Student: The target is a nucleotidyltransferase domain-containing protein from Olsenella sp. YH-ols2217, possibly just one domain of it.

Target sequence: MVLTIDRITQAVHSACRGRPVSAAFLFGSYARGEATAESDVDLRIECTGCYRFSDVLDIQEALERELGLSVDVLSKPKRLMAPEFRAALDRDERLICVTQ

Starting nanobody: QVQLQESGGGLVQAGGSLRLSCAASGGERFRKYMAWFRQAPGKAREFAAGITWAYGDIDYEDSVKGRFTISRDNAKNTMYLQMNSLKPEDTAVYYCAAAKRQVSTWPYLESHYDYWGKGTQVTVSS

Where is the site?

Tutor: It spans a helix bearing the target's Phe53, Leu57 and Glu64, strands bearing Asp42, Asp72 and Leu74, and the region from Lys76 to Phe85. Numbering runs sequentially along each chain, without an antibody scheme. All structures and binding effects here come from computation, not measurement.

Student: The starting nanobody is our baseline. What does Y55S do? Its CDR2 residue Tyr55 rests against the target's Phe27, Leu74 and Phe85, and hydrogen bonds to Asp42 and Asp72.

Tutor: Predicted binding is greatly reduced, and the variant has no reliable placement. Serine keeps a hydroxyl, but probably cannot reach those aspartates or fill the ring's space.

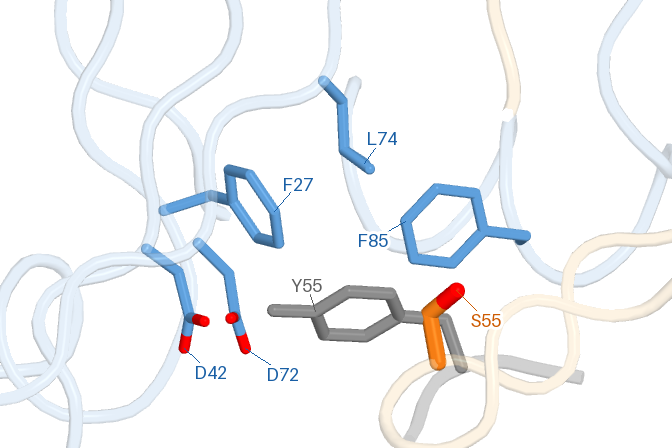
Y55S near the target's Phe27, Asp42, Asp72, Leu74 and Phe85, with the old side chain gray, the new one orange and target residues blue. Throughout, dashed lines are the polar contacts of just the one model drawn; the discussion ignores those that don't recur across predictions.

Student: And S104R? In CDR3, Ser104 only grazes the target's Lys76.

Tutor: That leaves predicted binding sharply reduced, with the docking uncertain. A long, positive arginine may crowd the loop or repel Lys76.

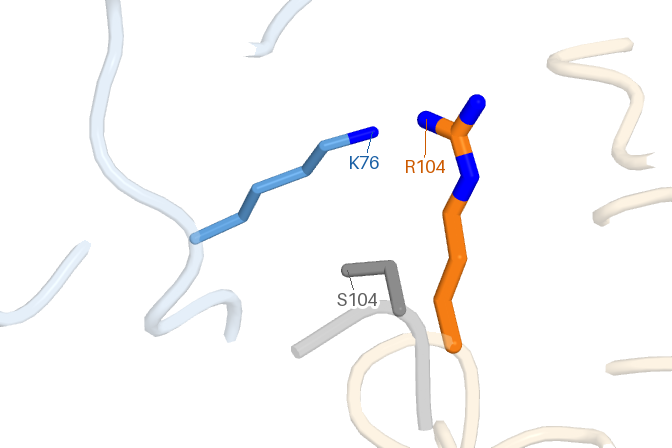
S104R beside the target's Lys76.

Student: Asp59 in CDR2 forms a salt bridge with that same lysine. What about D59N?

Tutor: Predicted binding is essentially unchanged, so the baseline stays. Asparagine hydrogen bonds to Lys76, and the binder's Trp106 gains contact with the target's Val56. A neutral polar partner seems sufficient here.

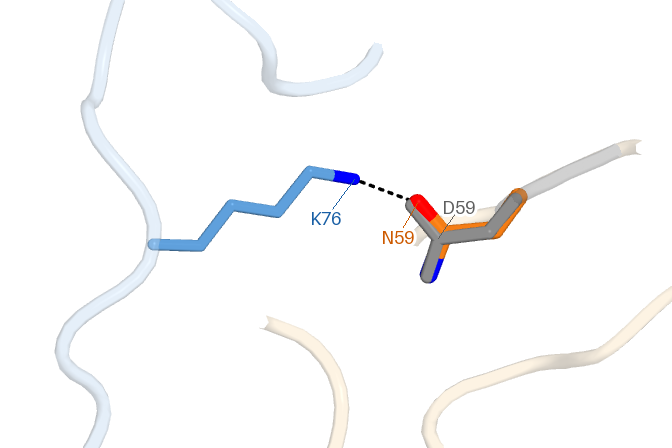
D59N with the target's Lys76.

Student: Nearby Asp57 also pairs with the target's Lys76, touches Met81 and Phe85, and hydrogen bonds to the Ala82 backbone. How does D57V fare?

Tutor: Predicted binding is strongly reduced, and no trustworthy arrangement emerges. Valine might suit the greasy neighbours, but its side chain can make neither polar link, which likely matters more.

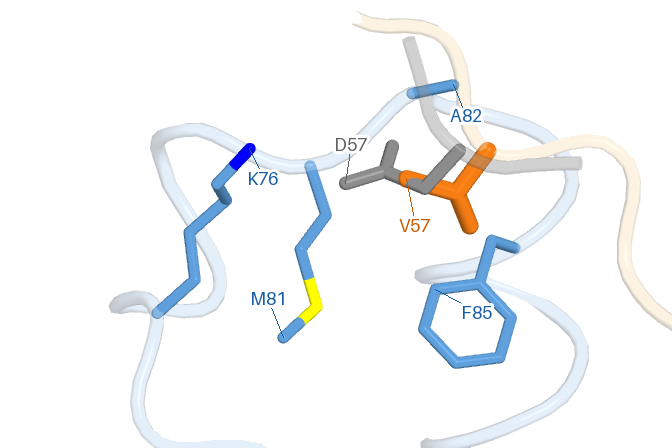
D57V among the target's Lys76, Met81, Ala82 and Phe85.

Student: V103T changes a CDR3 valine lying against the target's Phe53. What happens?

Tutor: The variant has much reduced predicted binding and an unresolved position. Threonine has nearly valine's shape, so the likely cost is putting a hydroxyl into a hydrophobic contact.

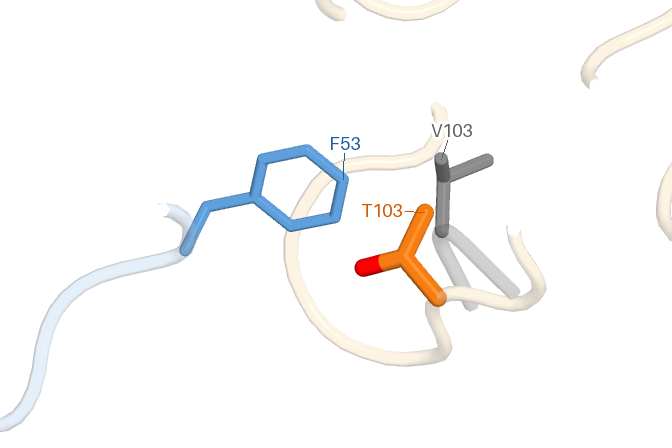
V103T, overlaid on the baseline pose, beside the target's Phe53.

Student: What about R101P? Arg101 in CDR3 lies along the target's Phe53 and Leu57.

Tutor: Again predicted binding is greatly reduced, without a dependable pose. Proline lacks arginine's reach and charge, and may also distort the loop's backbone.

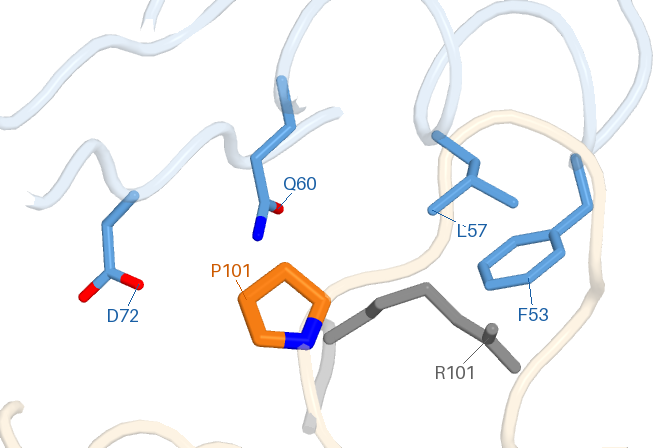
R101P, overlaid on the baseline pose, near the target's Phe53, Leu57, Gln60 and Asp72.

Student: In CDR1, Lys32 forms salt bridges with the target's Glu64 and Asp72 and hydrogen bonds to the Val71 backbone. And K32F?

Tutor: This replacement leaves predicted binding severely reduced and the complex poorly defined. An uncharged ring presumably deprives that acidic patch of its partner.

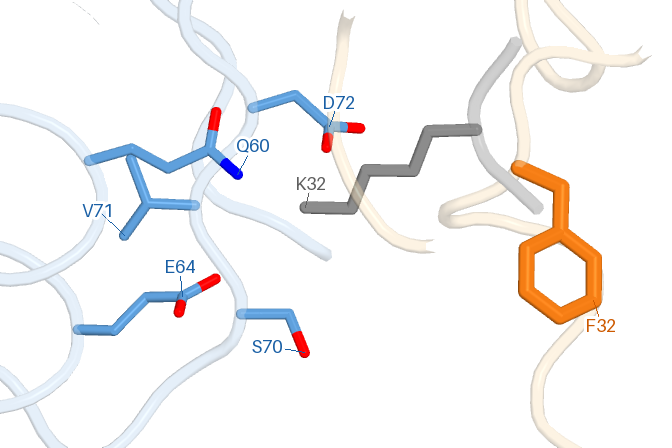
K32F near the target's Glu64, Val71 and Asp72.

Student: His112 in CDR3 leans on the target's Phe53. What does H112F give?

Tutor: Predicted binding is reduced by a wide margin, with no convincing docking. Aromatic rings often pair well, but this larger, rigid one may not fit.

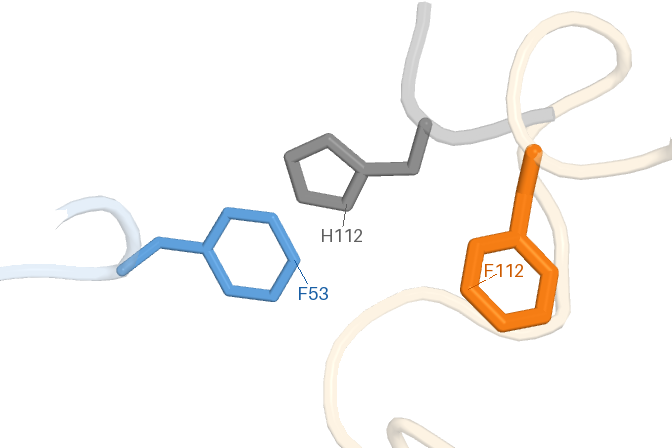
H112F beside the target's Phe53.

Student: How about I58T? Ile58 in CDR2 makes only glancing contact with the target's Lys76.

Tutor: Predicted binding is improved, and this variant becomes the baseline. Thr58 hydrogen bonds to Lys76 through its backbone, while the binder's Arg101 gains contact with Gln60 and a salt bridge to Glu64. Since the new bond does not use threonine's hydroxyl, the benefit may come from a subtle repositioning.

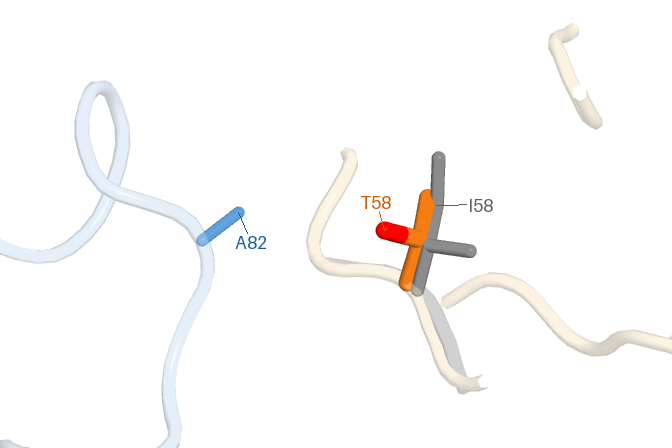
I58T with the target's Ala82.

Student: On that baseline, Trp106 in CDR3 covers the target's Tyr51, Arg52 and Phe53. What does W106Y do?

Tutor: It reduces predicted binding. Tyrosine retains only Phe53, probably because one ring spans less surface than two. Elsewhere, the binder's Thr105 gains contact with Phe53, and Lys32 replaces Arg101 as the partner of the target's Glu64.

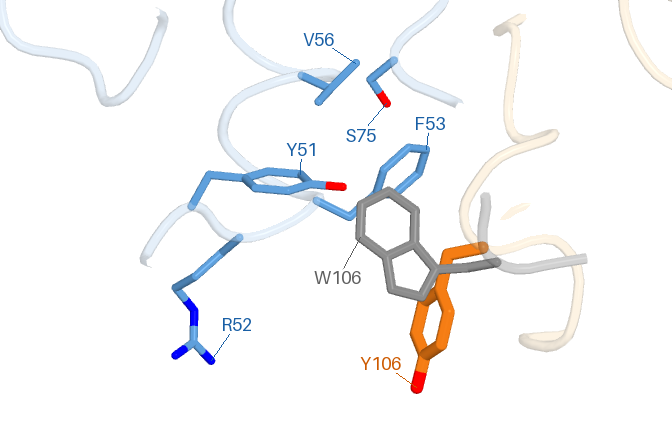
W106Y near the target's Tyr51, Arg52 and Phe53.

Student: Ala54 in CDR2 has no consistent contact with the target. What about A54R?

Tutor: Predicted binding stays about the same, so the replacement is not kept. Yet arginine forms salt bridges with the target's Asp40, Asp42 and Asp72. Perhaps the cost of stripping water from those charges and immobilizing a long side chain cancels the gain.

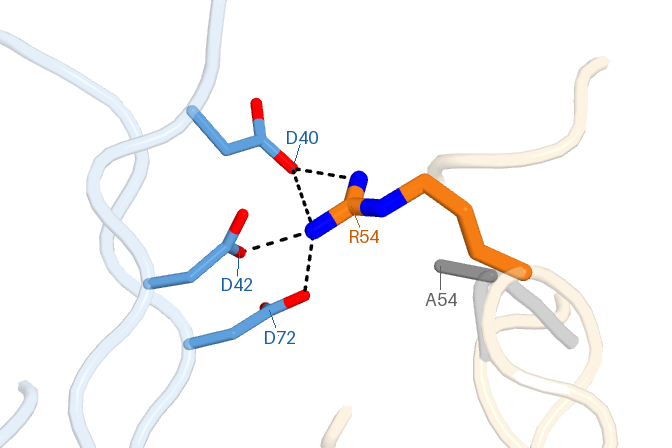
A54R facing the target's Asp40, Asp42 and Asp72.

Student: Arg101 now touches the target's Leu57 and Gln60 and pairs with Glu61 and Glu64. How does R101K compare?

Tutor: With lysine, predicted binding is reduced. Only the Glu61 salt bridge survives, and the binder's Thr105 loses its hydrogen bond to the Lys76 backbone while gaining contact with Phe53. Charge alone seems insufficient: arginine's broad, flat tip can engage more of the helix.

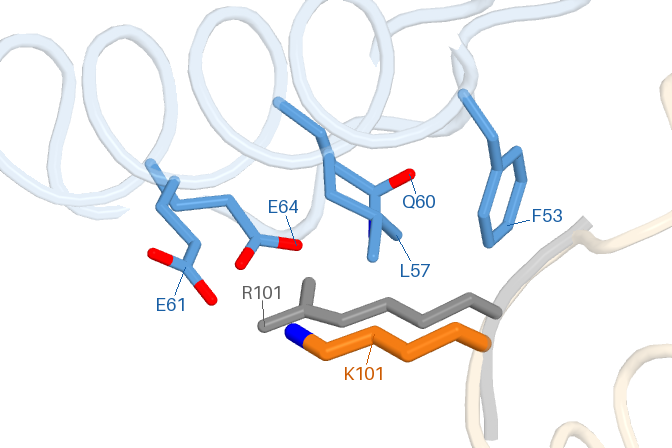
R101K along the target's Leu57, Gln60, Glu61 and Glu64.

Student: Back at His112, still against the target's Phe53, what does H112V do?

Tutor: Reduced predicted binding is the result. Valine still touches Phe53, so the contacts offer little explanation. Its short, branched side chain may fill the space less well.

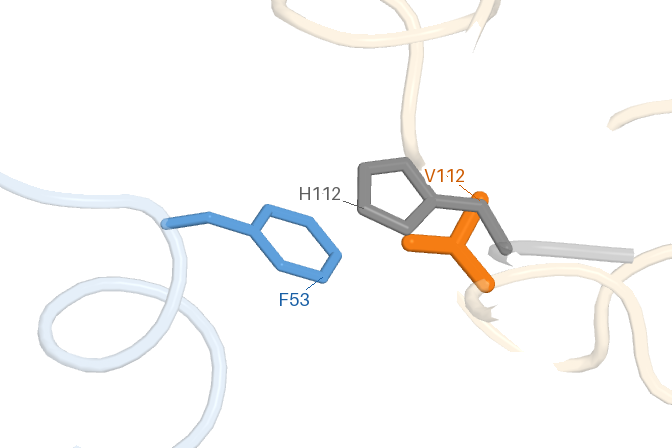
H112V beside the target's Phe53.

Student: Gln102 in CDR3 sits against the target's Asp72 and Leu74. And Q102I?

Tutor: Here predicted binding is improved, and Q102I joins I58T in the baseline. Isoleucine touches the same two residues. It may offer Leu74 a better hydrophobic surface, or steady the loop through its branching near the backbone.

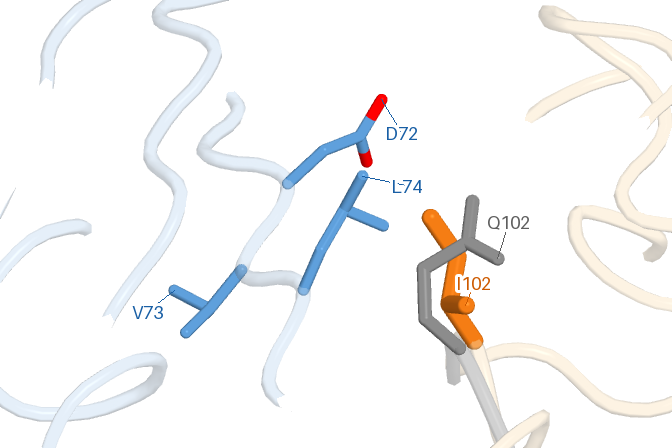
Q102I against the target's Asp72, Val73 and Leu74.

Student: Then what about I102L, replacing that isoleucine on Asp72 and Leu74 with its isomer?

Tutor: Predicted binding is greatly reduced. Leucine keeps both contacts, but the binder's Tyr55 loses touch with the target's Leu74. That alone may not explain so large a drop. The two side chains are similarly hydrophobic, so branching position probably matters.

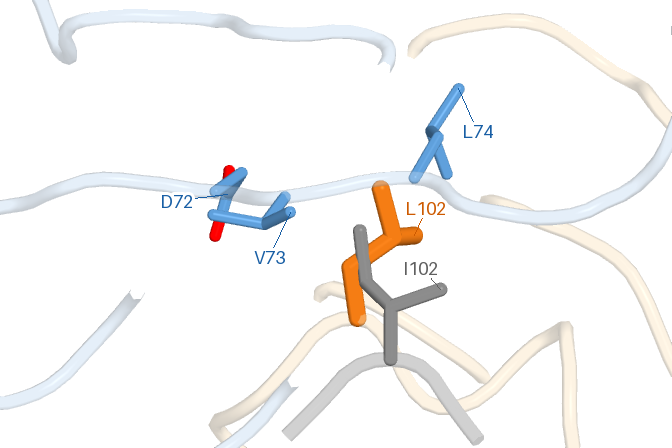
I102L against the target's Asp72, Val73 and Leu74.

Student: The baseline keeps Ile102, and still has His112 on the target's Phe53. What does H112L give?

Tutor: It improves predicted binding and is carried forward. Leucine stays on Phe53, and the binder's Arg101 regains contact with that ring. Trp106 adds contact with the target's Cys50 and a hydrogen bond to the Tyr51 backbone. Tyr55 loses Leu74 here too, so that contact appears dispensable. Leucine may fit where valine is too short and phenylalanine too bulky, although each was tried on a different baseline.

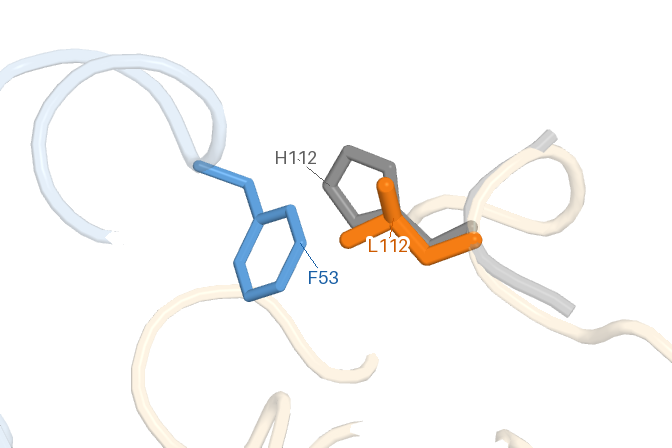
H112L beside the target's Phe53.

Student: Trp106 now touches the target's Cys50, Tyr51, Arg52, Phe53 and Val56, besides making that backbone bond. How does W106Y fare in this setting?

Tutor: Predicted binding is sharply reduced, so tryptophan stays. Tyrosine again holds only Phe53, and the binder's Arg101 loses that ring. The penalty is larger than before, plausibly because tryptophan now has more contacts to give up.

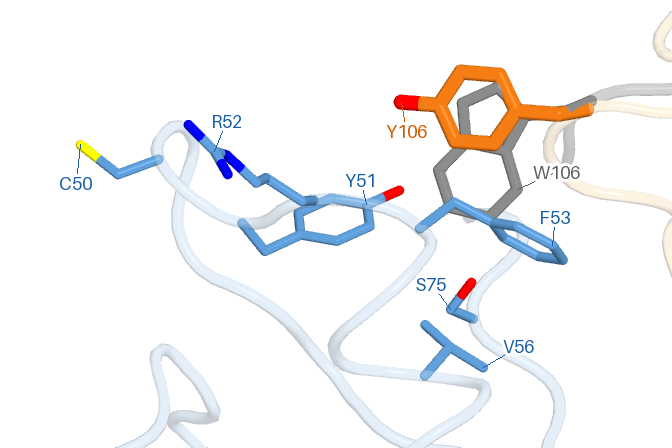
W106Y near the target's Cys50, Tyr51, Arg52, Phe53 and Val56.

Student: Which design is best overall?

Tutor: The one with I58T+Q102I+H112L. Its predicted binding is greatly improved over the start, and its interface is modelled with confidence.

Final sequence: QVQLQESGGGLVQAGGSLRLSCAASGGERFRKYMAWFRQAPGKAREFAAGITWAYGDTDYEDSVKGRFTISRDNAKNTMYLQMNSLKPEDTAVYYCAAAKRIVSTWPYLESLYDYWGKGTQVTVSS

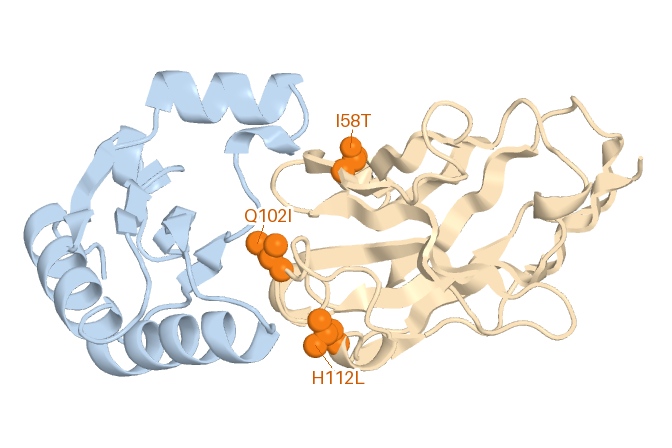
The whole final complex, with the target pale blue, the binder pale orange and side chains differing from the start as orange spheres.

Student: So what does this target want from a binder?

Tutor: The predictions favor a closely fitted hydrophobic cluster around the target's Phe53, made of the binder's Val103, Leu112 and broad Trp106. Arg101 adds a long, positive side chain that follows the helix to Glu64. Over the target's strands, they favor Ile102 on Leu74, Lys32 pairing with Asp40 and Asp72, and Tyr55 touching Phe27 and Phe85 while hydrogen bonding to Asp42.

The target's Lys76 is best met by polar partners: Asp57, the Thr58 backbone, and aspartate or asparagine at binder position 59. Thr105 hydrogen bonds there too, though it was never varied.

The predictions argue against shrinking the binder's Tyr55 or Trp106, making Lys32 or Asp57 hydrophobic, making Val103 polar, or putting arginine at 104. They also disfavor proline or lysine at 101, leucine at 102, and phenylalanine or valine at 112. Extra salt bridges from position 54 bring no clear predicted gain, so fit appears to matter more than simply adding contacts.